# Tuning a minibinder against a staphylococcal SWIM-type protein

Our target is a SWIM-type domain-containing protein from Staphylococcus.

Target sequence: MGLLDIASIRSIERGFNYYQSECVINLKSFSETQHEAEVKGSGNKVYRCYIDMEHPRKSICNCPHADGRRVICKHMIALLFTASPEAANKHIMMLNEVEEDYQLRRNMWIDSLKEMINDMSEEELRDAYLNMLIEHGEMAELFGLDEEEEMFEDEFY

Starting binder: MRRIRELYREIRELFRRAREEFRRRGEEEEFRELFREMLRNDGLPFLVMEVFRALGNLDDFLEFLEDLIEVLREEGAGAIREYTLLVNRYKR

Backbone model:
Amino acid sequence: MGLLDIASIRSIERGFNYYQSECVINLKSFSETQHEAEVKGSGNKVYRCYIDMEHPRKSICNCPHADGRRVICKHMIALLFTASPEAANKHIMMLNEVEEDYQLRRNMWIDSLKEMINDMSEEELRDAYLNMLIEHGEMAELFGLDEEEEMFEDEFY
Amino acid sequence: MRRIRELYREIRELFRRAREEFRRRGEEEEFRELFREMLRNDGLPFLVMEVFRALGNLDDFLEFLEDLIEVLREEGAGAIREYTLLVNRYKR
């Protein structure tokens, strides 16, 4: 059970962002599984971070979130991705796979909508479109959106 | 056609309730900004609805929306989609 199995979803997402922004500096590796580095934080602060990939709960960071606690912070995750190209590549591949799977499900849903539309008469289509415009207008009013701007840019591209 | 109309009504009611909760918290403007960004991101509303179904209740969904508002504020609109994908992956 590694760092990514223990960390919160928020810490994983933030840590990957930090990794991509090259916030990890002065990496020092003691072994294939034990690493330390400095991680740039907000406000020009720099935190000292150590990870143990075999014993994740031994990992330490002096940031306010992790200092004195047994939690996996975003800085530890950023260090993990920097120290382990394999972990970083695996995370990237997972994100791509999730995106592809989502696009497949969405396209299947769109295809089912097309089948429904093809079975409708002209009168049914006109009624459905009117109802959709009414529902969209009510939603735009509910959320305080510019109805013309949203219809023109977001719904009709 | 019946199933799609029911789904649309459920989506509308879900977001209406979410808006009311954020209004009570004094965070209505943050919610409106999030919703606007969701509409600008092709496919994101569908993905967010998948998160709702995976979580199965309004309270957990509201917590997710609070996280999205924070993501938008701290990291920008591009990170919203990535975080939503991650939540979908881990919550099934």

Every complex we discuss is a model, and every binding outcome is a prediction, not a measurement.

## 1. Arg32Gln + Phe35Leu + Tyr83Glu

We begin with the starting binder as the current lead. In its helix 2, Arg32 hydrogen-bonds to the backbone of target Gly144, and Phe35 rests against target Met139, Phe143 and Leu145. In helix 5, Tyr83 covers target Ile9, Arg10 and Glu13.

Adding these substitutions should make binding much weaker. The mutant has no reliable pose, so we cannot read new contacts. One suspect is Glu83, which trades a packing ring for a negative charge beside target Glu13.

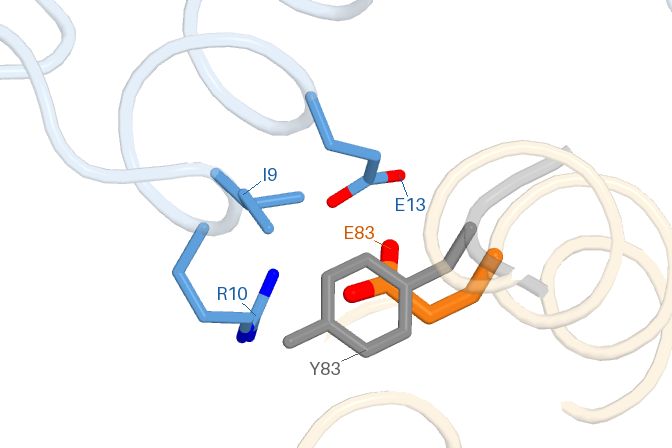
Tyr83Glu, overlaid on the earlier pose, with the old side chain in gray, the new in orange, and target Ile9, Arg10 and Glu13 in blue. These views use one predicted model apiece and draw its polar contacts as dashes; some don't hold up in repeat predictions, and the text doesn't count them.

## 2. Glu75Gln + Arg81Gly + Tyr83Leu

Binder Glu75, in helix 4, forms a salt bridge with target Arg10 and a hydrogen bond with Asn17, despite the like charge of Glu13 nearby. Binder Arg81 pairs with target Glu99, and Tyr83 covers the patch we just saw.

This yields a binder predicted to grip far less firmly than the current lead, with no dependable placement. Removing charged partners and an aromatic ring together probably costs too much, though we cannot apportion the loss.

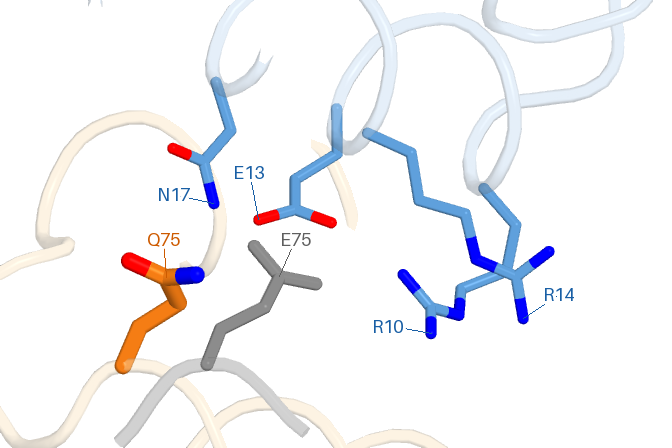
Glu75Gln, overlaid on the earlier pose, near target Arg10, Glu13, Arg14 and Asn17.

## 3. Tyr8Asp + Phe15Leu + Val71Asn

In binder helix 1, Tyr8 lies against target Glu135 and Met139 and hydrogen-bonds to the backbone at Glu135 and His136. Binder Phe15 meets target Phe143, while Val71, in helix 4, leans on target Arg10.

With these alterations, the modeled grip loosens greatly, and the pose becomes uncertain. Asp8 may repel target Glu135, and the other substitutions give up nonpolar surface.

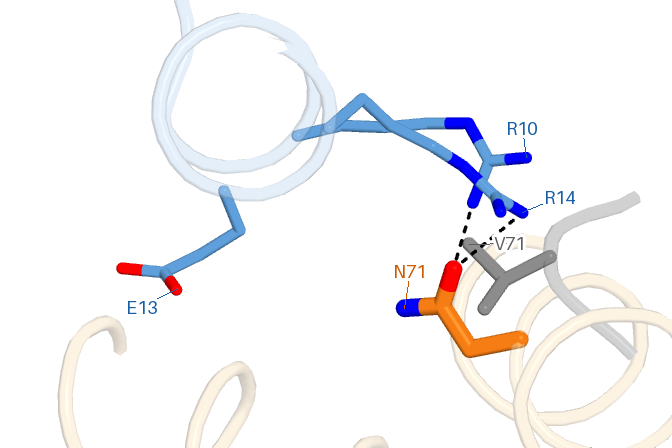
Val71Asn beside target Arg10, Glu13 and Arg14.

## 4. Ala79Asn

Now a single substitution: Ala79, in binder helix 5, only grazes target Glu13.

The mutant should bind far less avidly than the current lead. No trustworthy complex emerges, and that faint contact hardly explains why. Perhaps asparagine crowds the site or suits the helix less well than alanine.

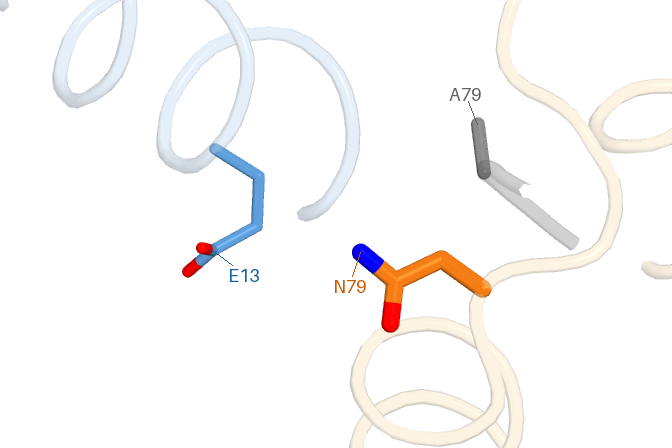
Ala79Asn beside target Glu13.

## 5. Leu47Gln + Glu75Lys + Glu82Asp + Leu85Met

Binder Leu47, in helix 3, touches target Tyr102, and Glu75 pairs with target Arg10. Along binder helix 5, Glu82 and Leu85 meet target Leu95 and Val98, respectively.

Predicted binding trails the current lead by a wide margin, and the model cannot settle on a pose. Lys75 would face the positive charge of target Arg10, a plausible cause, but the other substitutions may contribute.

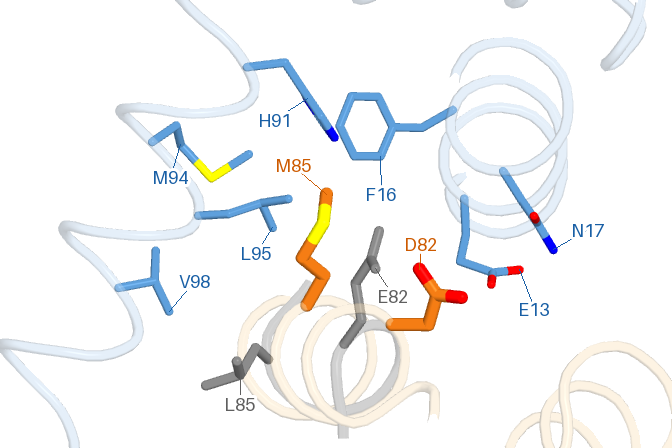
Leu85Met + Glu82Asp, overlaid on the earlier pose, near target Met94, Leu95 and Val98.

## 6. Leu39Glu + Glu70Lys + Glu75Lys

Leu39, in binder helix 2, brushes target Leu145, Glu150 and Asp154. Binder Glu70 and Glu75 both form salt bridges with target Arg10.

This mutant's affinity is estimated to be far below that of the current lead. Again we have no credible pose. The lysines likely turn attraction to Arg10 into repulsion, while Glu39 brings negative charge toward an acidic stretch of the target.

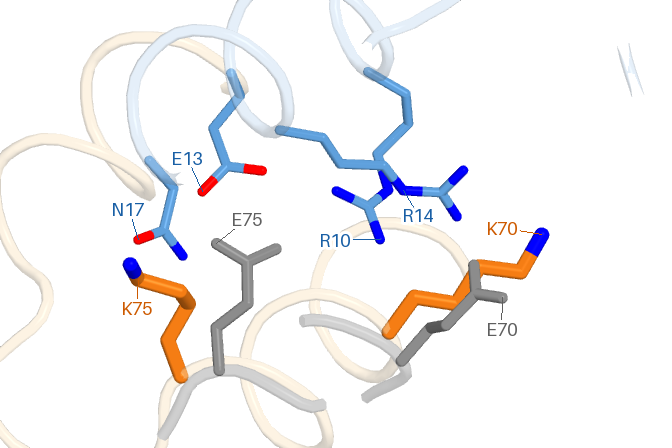
Glu75Lys + Glu70Lys, overlaid on the earlier pose, near target Arg10, Glu13, Arg14 and Asn17.

## 7. Arg16Glu + Phe35Met + Asp42Ser

Binder Arg16, in helix 1, rests on target Leu142, and Phe35 sits among target Met139, Phe143 and Leu145. Asp42, in a binder loop, pairs with target Arg106.

Adding these substitutions should make binding tighter, and we carry them all forward. Glu16 still touches Leu142, Met35 keeps only Phe143, and Ser42 gives up the salt bridge. Elsewhere, binder Leu85 gains contact with target Tyr102. These mostly reduced contacts don't explain the improvement, and no substitution can take individual credit.

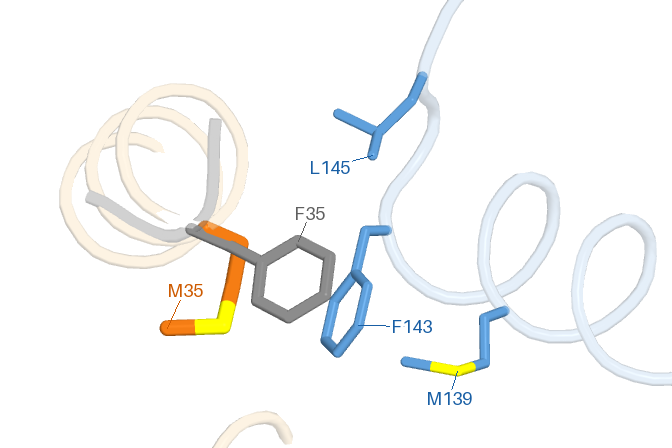
Phe35Met beside target Met139, Phe143 and Leu145.

## 8. Leu39Met

In the current lead, binder Leu39 now sits against target Leu145.

Methionine here yields a binder predicted to grip more firmly, and this mutant takes the lead. Met39 keeps Leu145 and also reaches target His136, Met139 and Ala140. Its longer, flexible side chain probably fills this largely nonpolar patch better, outweighing the packing lost by binder Arg32 and Arg36.

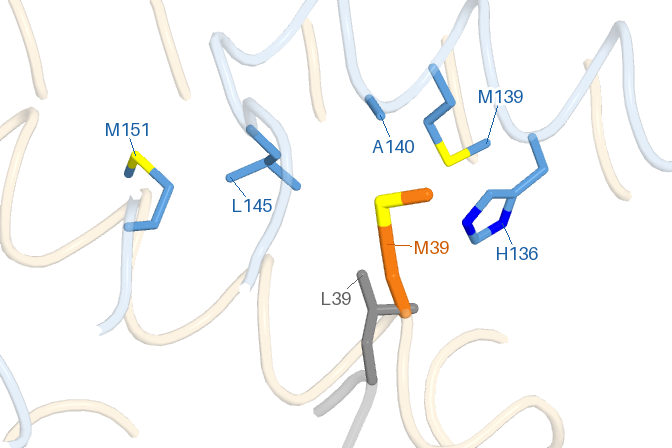
Leu39Met among target His136, Met139, Ala140 and Leu145.

## 9. Leu86Arg

Leu86, in binder helix 5, nestles against target Ile9, Glu13 and Met94.

Changing it to arginine loosens the predicted grip sharply and leaves no convincing pose. You might expect pairing with Glu13, but the neighboring Ile9 and Met94 are nonpolar and probably accommodate a charge poorly.

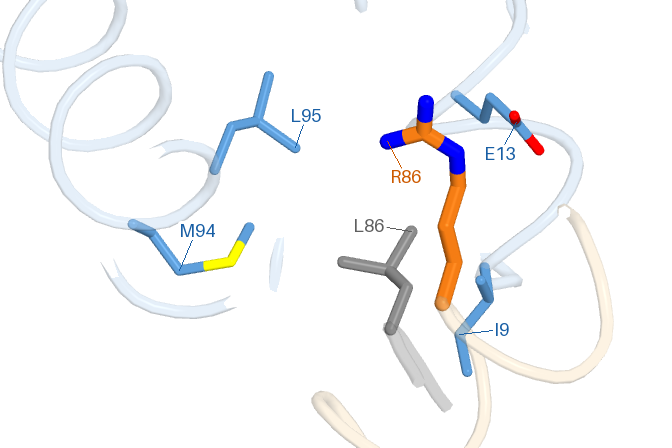
Leu86Arg among target Ile9, Glu13, Met94 and Leu95.

## 10. Arg5Glu + Glu16Asp + Tyr83Trp + Leu85Trp

In binder helix 1, Arg5 skims target Ala128 and Asn131, and Glu16 touches target Leu142. Binder Tyr83 covers its usual patch, here also hydrogen-bonding to the backbone of target Arg10. Binder Leu85 meets target Val98 and Tyr102.

This mutant should bind much less avidly than the current lead. Its placement is unresolved, so we can only suggest that neighboring tryptophans overcrowd helix 5's binding face.

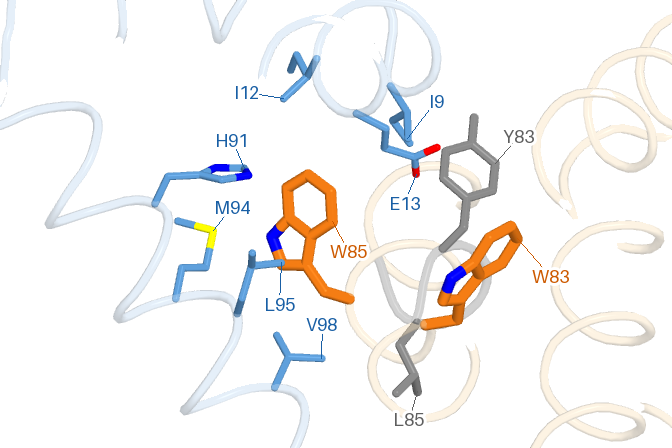
Leu85Trp + Tyr83Trp near target Ile9, Glu13, Met94 and Val98.

## 11. Glu75Asn

Here binder Glu75 changes alone. Recall that it engages target Arg10 and Asn17, with Glu13 close by.

Computed binding falls far behind the current lead, without a reliable pose. Asparagine is shorter and neutral, so glutamate's reach and attraction to Arg10 apparently outweigh any repulsion from Glu13.

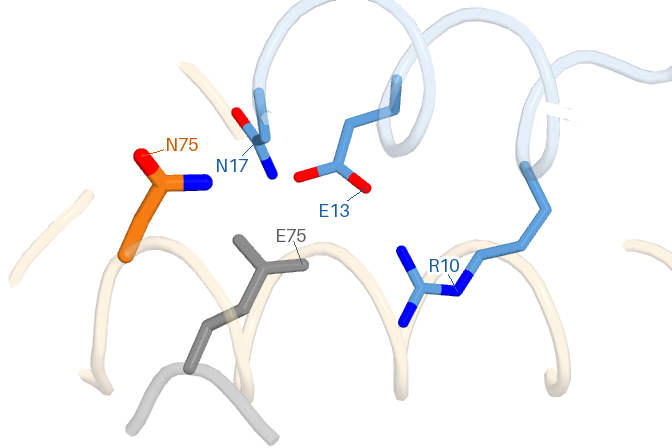
Glu75Asn, overlaid on the earlier pose, near target Arg10, Glu13 and Asn17.

## 12. Tyr8Arg + Gly43Glu + Glu82Gln + Asn88His

In the current lead, binder Tyr8 only just reaches target Glu135. Binder Gly43, in helix 3, and Glu82 and Asn88, in helix 5, make no lasting target contact.

The mutant's affinity is estimated to be higher, so it becomes the current lead. Arg8 forms a salt bridge with target Glu135. Glu43 forms another with target Arg106, and both packs against and hydrogen-bonds to target Tyr102. Gln82 and His88 remain unengaged. The new charge pairs are the likeliest explanation, though neither is tested alone.

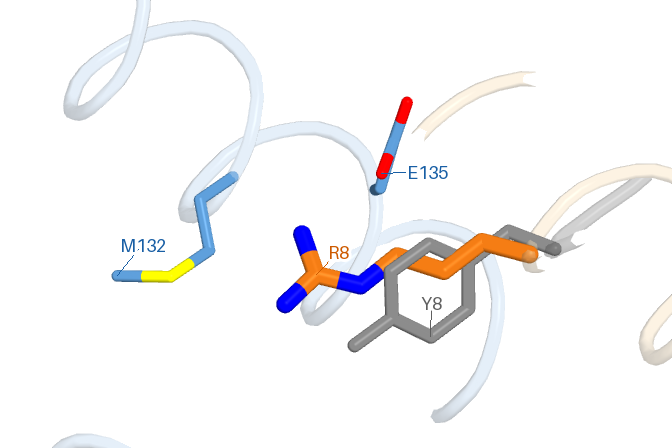
Tyr8Arg beside target Met132 and Glu135.

## 13. Phe46Tyr

Phe46, in binder helix 3, initially touched target Tyr102 and Trp109, but has no persistent contact in the current lead.

Adding a hydroxyl here should make binding about the same, and we keep phenylalanine. Tyr46 finds no steady partner either, which probably explains the indifference.

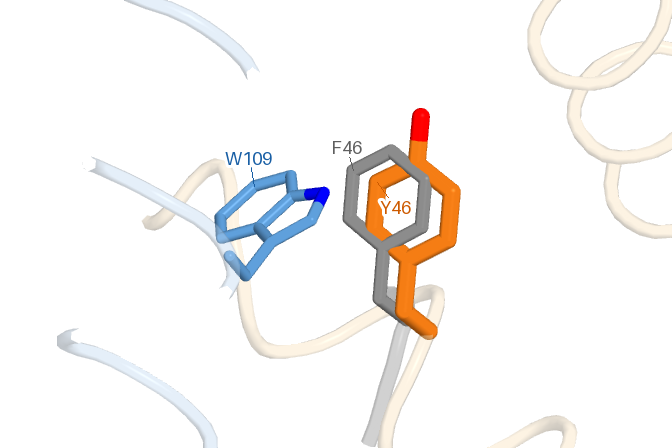
Phe46Tyr with target Trp109.

## 14. Glu75Gln + Arg81Met + Leu86Lys

Binder Glu75 engages target Arg10 and Asn17. Binder Arg81 pairs with target Glu99 and lies against Tyr102, while binder Leu86 meets target Ile9, Glu13 and Met94.

Together, these substitutions yield a binder expected to grip far less firmly than the current lead. Gln75 scarcely reaches its partners, and Met81 retains only Tyr102. Lys86 forms a salt bridge with Glu13 and touches target Leu95, but leaves Ile9 and Met94. That bridge and some gains elsewhere apparently cannot repay the lost charge pairs and packing.

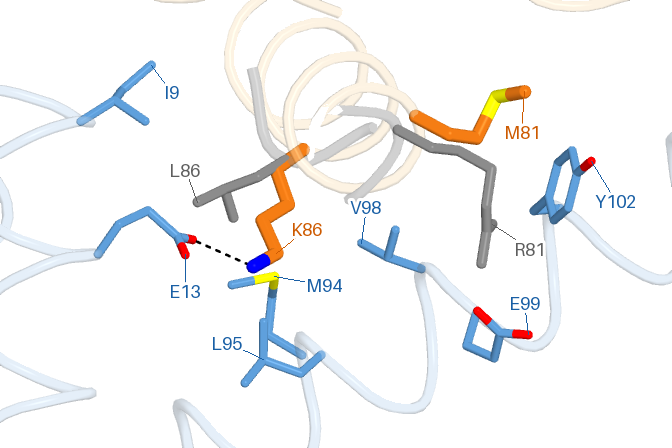
Leu86Lys + Arg81Met near target Glu13, Leu95, Glu99 and Tyr102.

## 15. Arg19Glu + Arg81Lys + Tyr83Trp + Tyr90Ser

Binder Arg19, in helix 1, rests on target Phe143. In helix 5, Arg81 engages target Glu99 and Tyr102, Tyr83 covers target Ile9, Arg10 and Glu13, and Tyr90 meets target Ile9 and Met94.

So altered, the binder has a looser predicted grip than the current lead. Lys81 preserves arginine's contacts, but Trp83 keeps only Arg10, and Glu19 and Ser90 hardly touch the target. Binder helix 1 also sheds other packing on target Leu142 and Phe143. Thinner packing at both patches is the likely cost, despite new hydrogen bonds from helix 2.

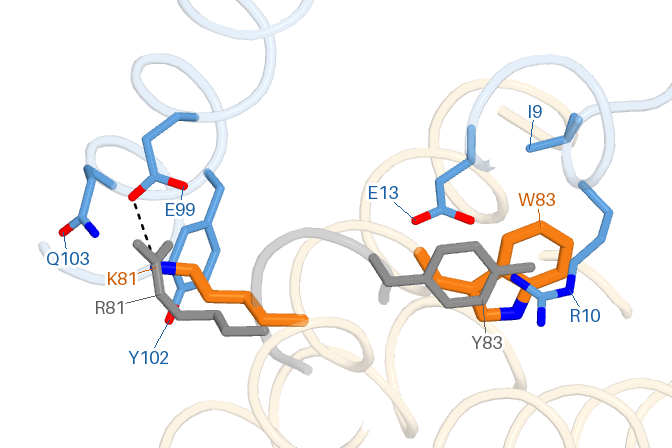
Tyr83Trp + Arg81Lys near target Ile9, Arg10, Glu99 and Tyr102.

## 16. Leu86Trp

We return to binder Leu86 and its seat against target Ile9, Glu13 and Met94.

The tryptophan mutant should bind less avidly than the current lead. Trp86 exchanges those partners for target Leu95, and binder Arg89 loses target Met94. The ring is probably too bulky for the space leucine occupies, so being hydrophobic is not enough.

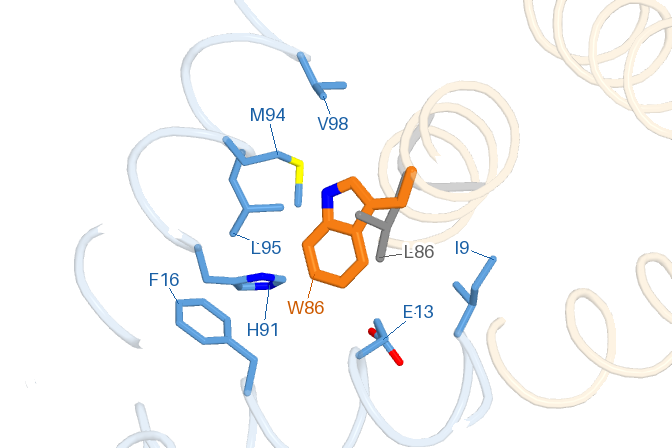
Leu86Trp among target Ile9, Glu13, Met94 and Leu95.

## 17. Glu75Trp

Binder Glu75 still holds its salt bridge to target Arg10 and its hydrogen bond to Asn17.

With tryptophan here, predicted binding trails the current lead. Trp75 hydrogen-bonds to target Glu13 and lies against Asn17, and binder Arg40 gains a salt bridge with target Glu150. These contacts may soften the loss, but seemingly cannot replace the pairing with Arg10.

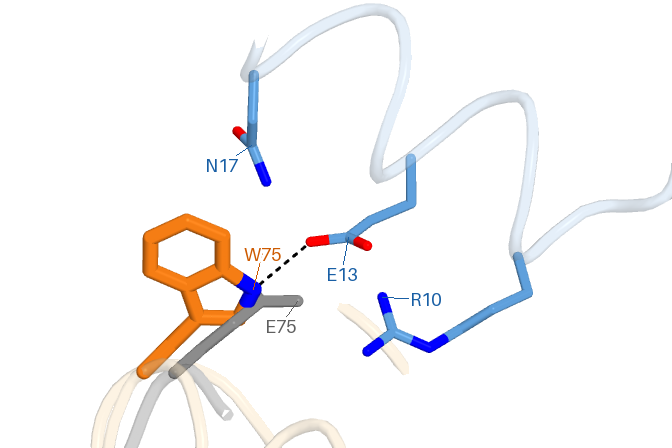
Glu75Trp beside target Arg10, Glu13 and Asn17.

## What this target wants

Our best design is mutant 12, carrying Tyr8Arg + Arg16Glu + Phe35Met + Leu39Met + Asp42Ser + Gly43Glu + Glu82Gln + Asn88His. It has a confidently modeled interface and is predicted to bind far better than the starting binder.

Final binder: MRRIRELRREIRELFERAREEFRRRGEEEEFRELMREMMRNSELPFLVMEVFRALGNLDDFLEFLEDLIEVLREEGAGAIRQYTLLVHRYKR

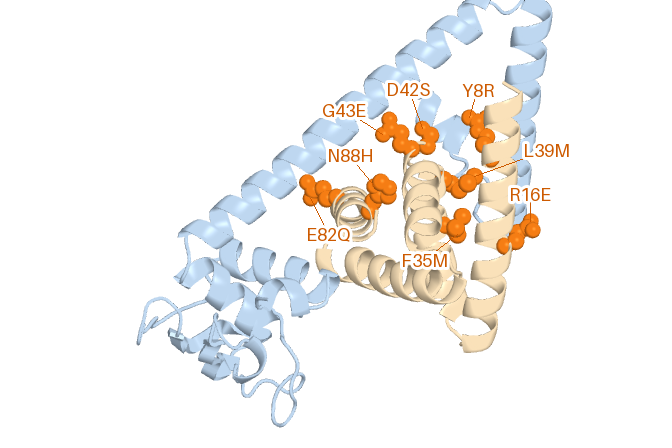
The final complex, with the target in pale blue, the binder in pale orange, and side chains that differ from the start as orange spheres.

So what do the predictions favor? First, acidic side chains facing target Arg10 and Arg14, supplied by binder Glu70, Glu74 and Glu75. The evidence is strongest for Glu75, since every mutant replacing it is predicted to bind more weakly. The models also place binder Arg8 and Arg12 opposite target Glu135 and Glu138, binder Glu43 and Glu50 opposite target Arg106 and Arg105, and a positive charge at binder position 81 opposite target Glu99.

Second, they favor well-fitted packing. Binder Phe15, Phe31 and Met35 gather around target Phe143, and flexible Met39 reaches the patch between target His136 and Leu145, the only gain we can assign to a single substitution. On helix 5, binder Tyr83, Leu86 and Tyr90 cover target Ile9, with the latter two also meeting Met94.

Finally, the predictions argue against removing or reversing the negative charge facing target Arg10, putting charge or bulk at binder position 86, and replacing binder Ala79 with asparagine. Even a position that hardly touches the target may be sensitive to change.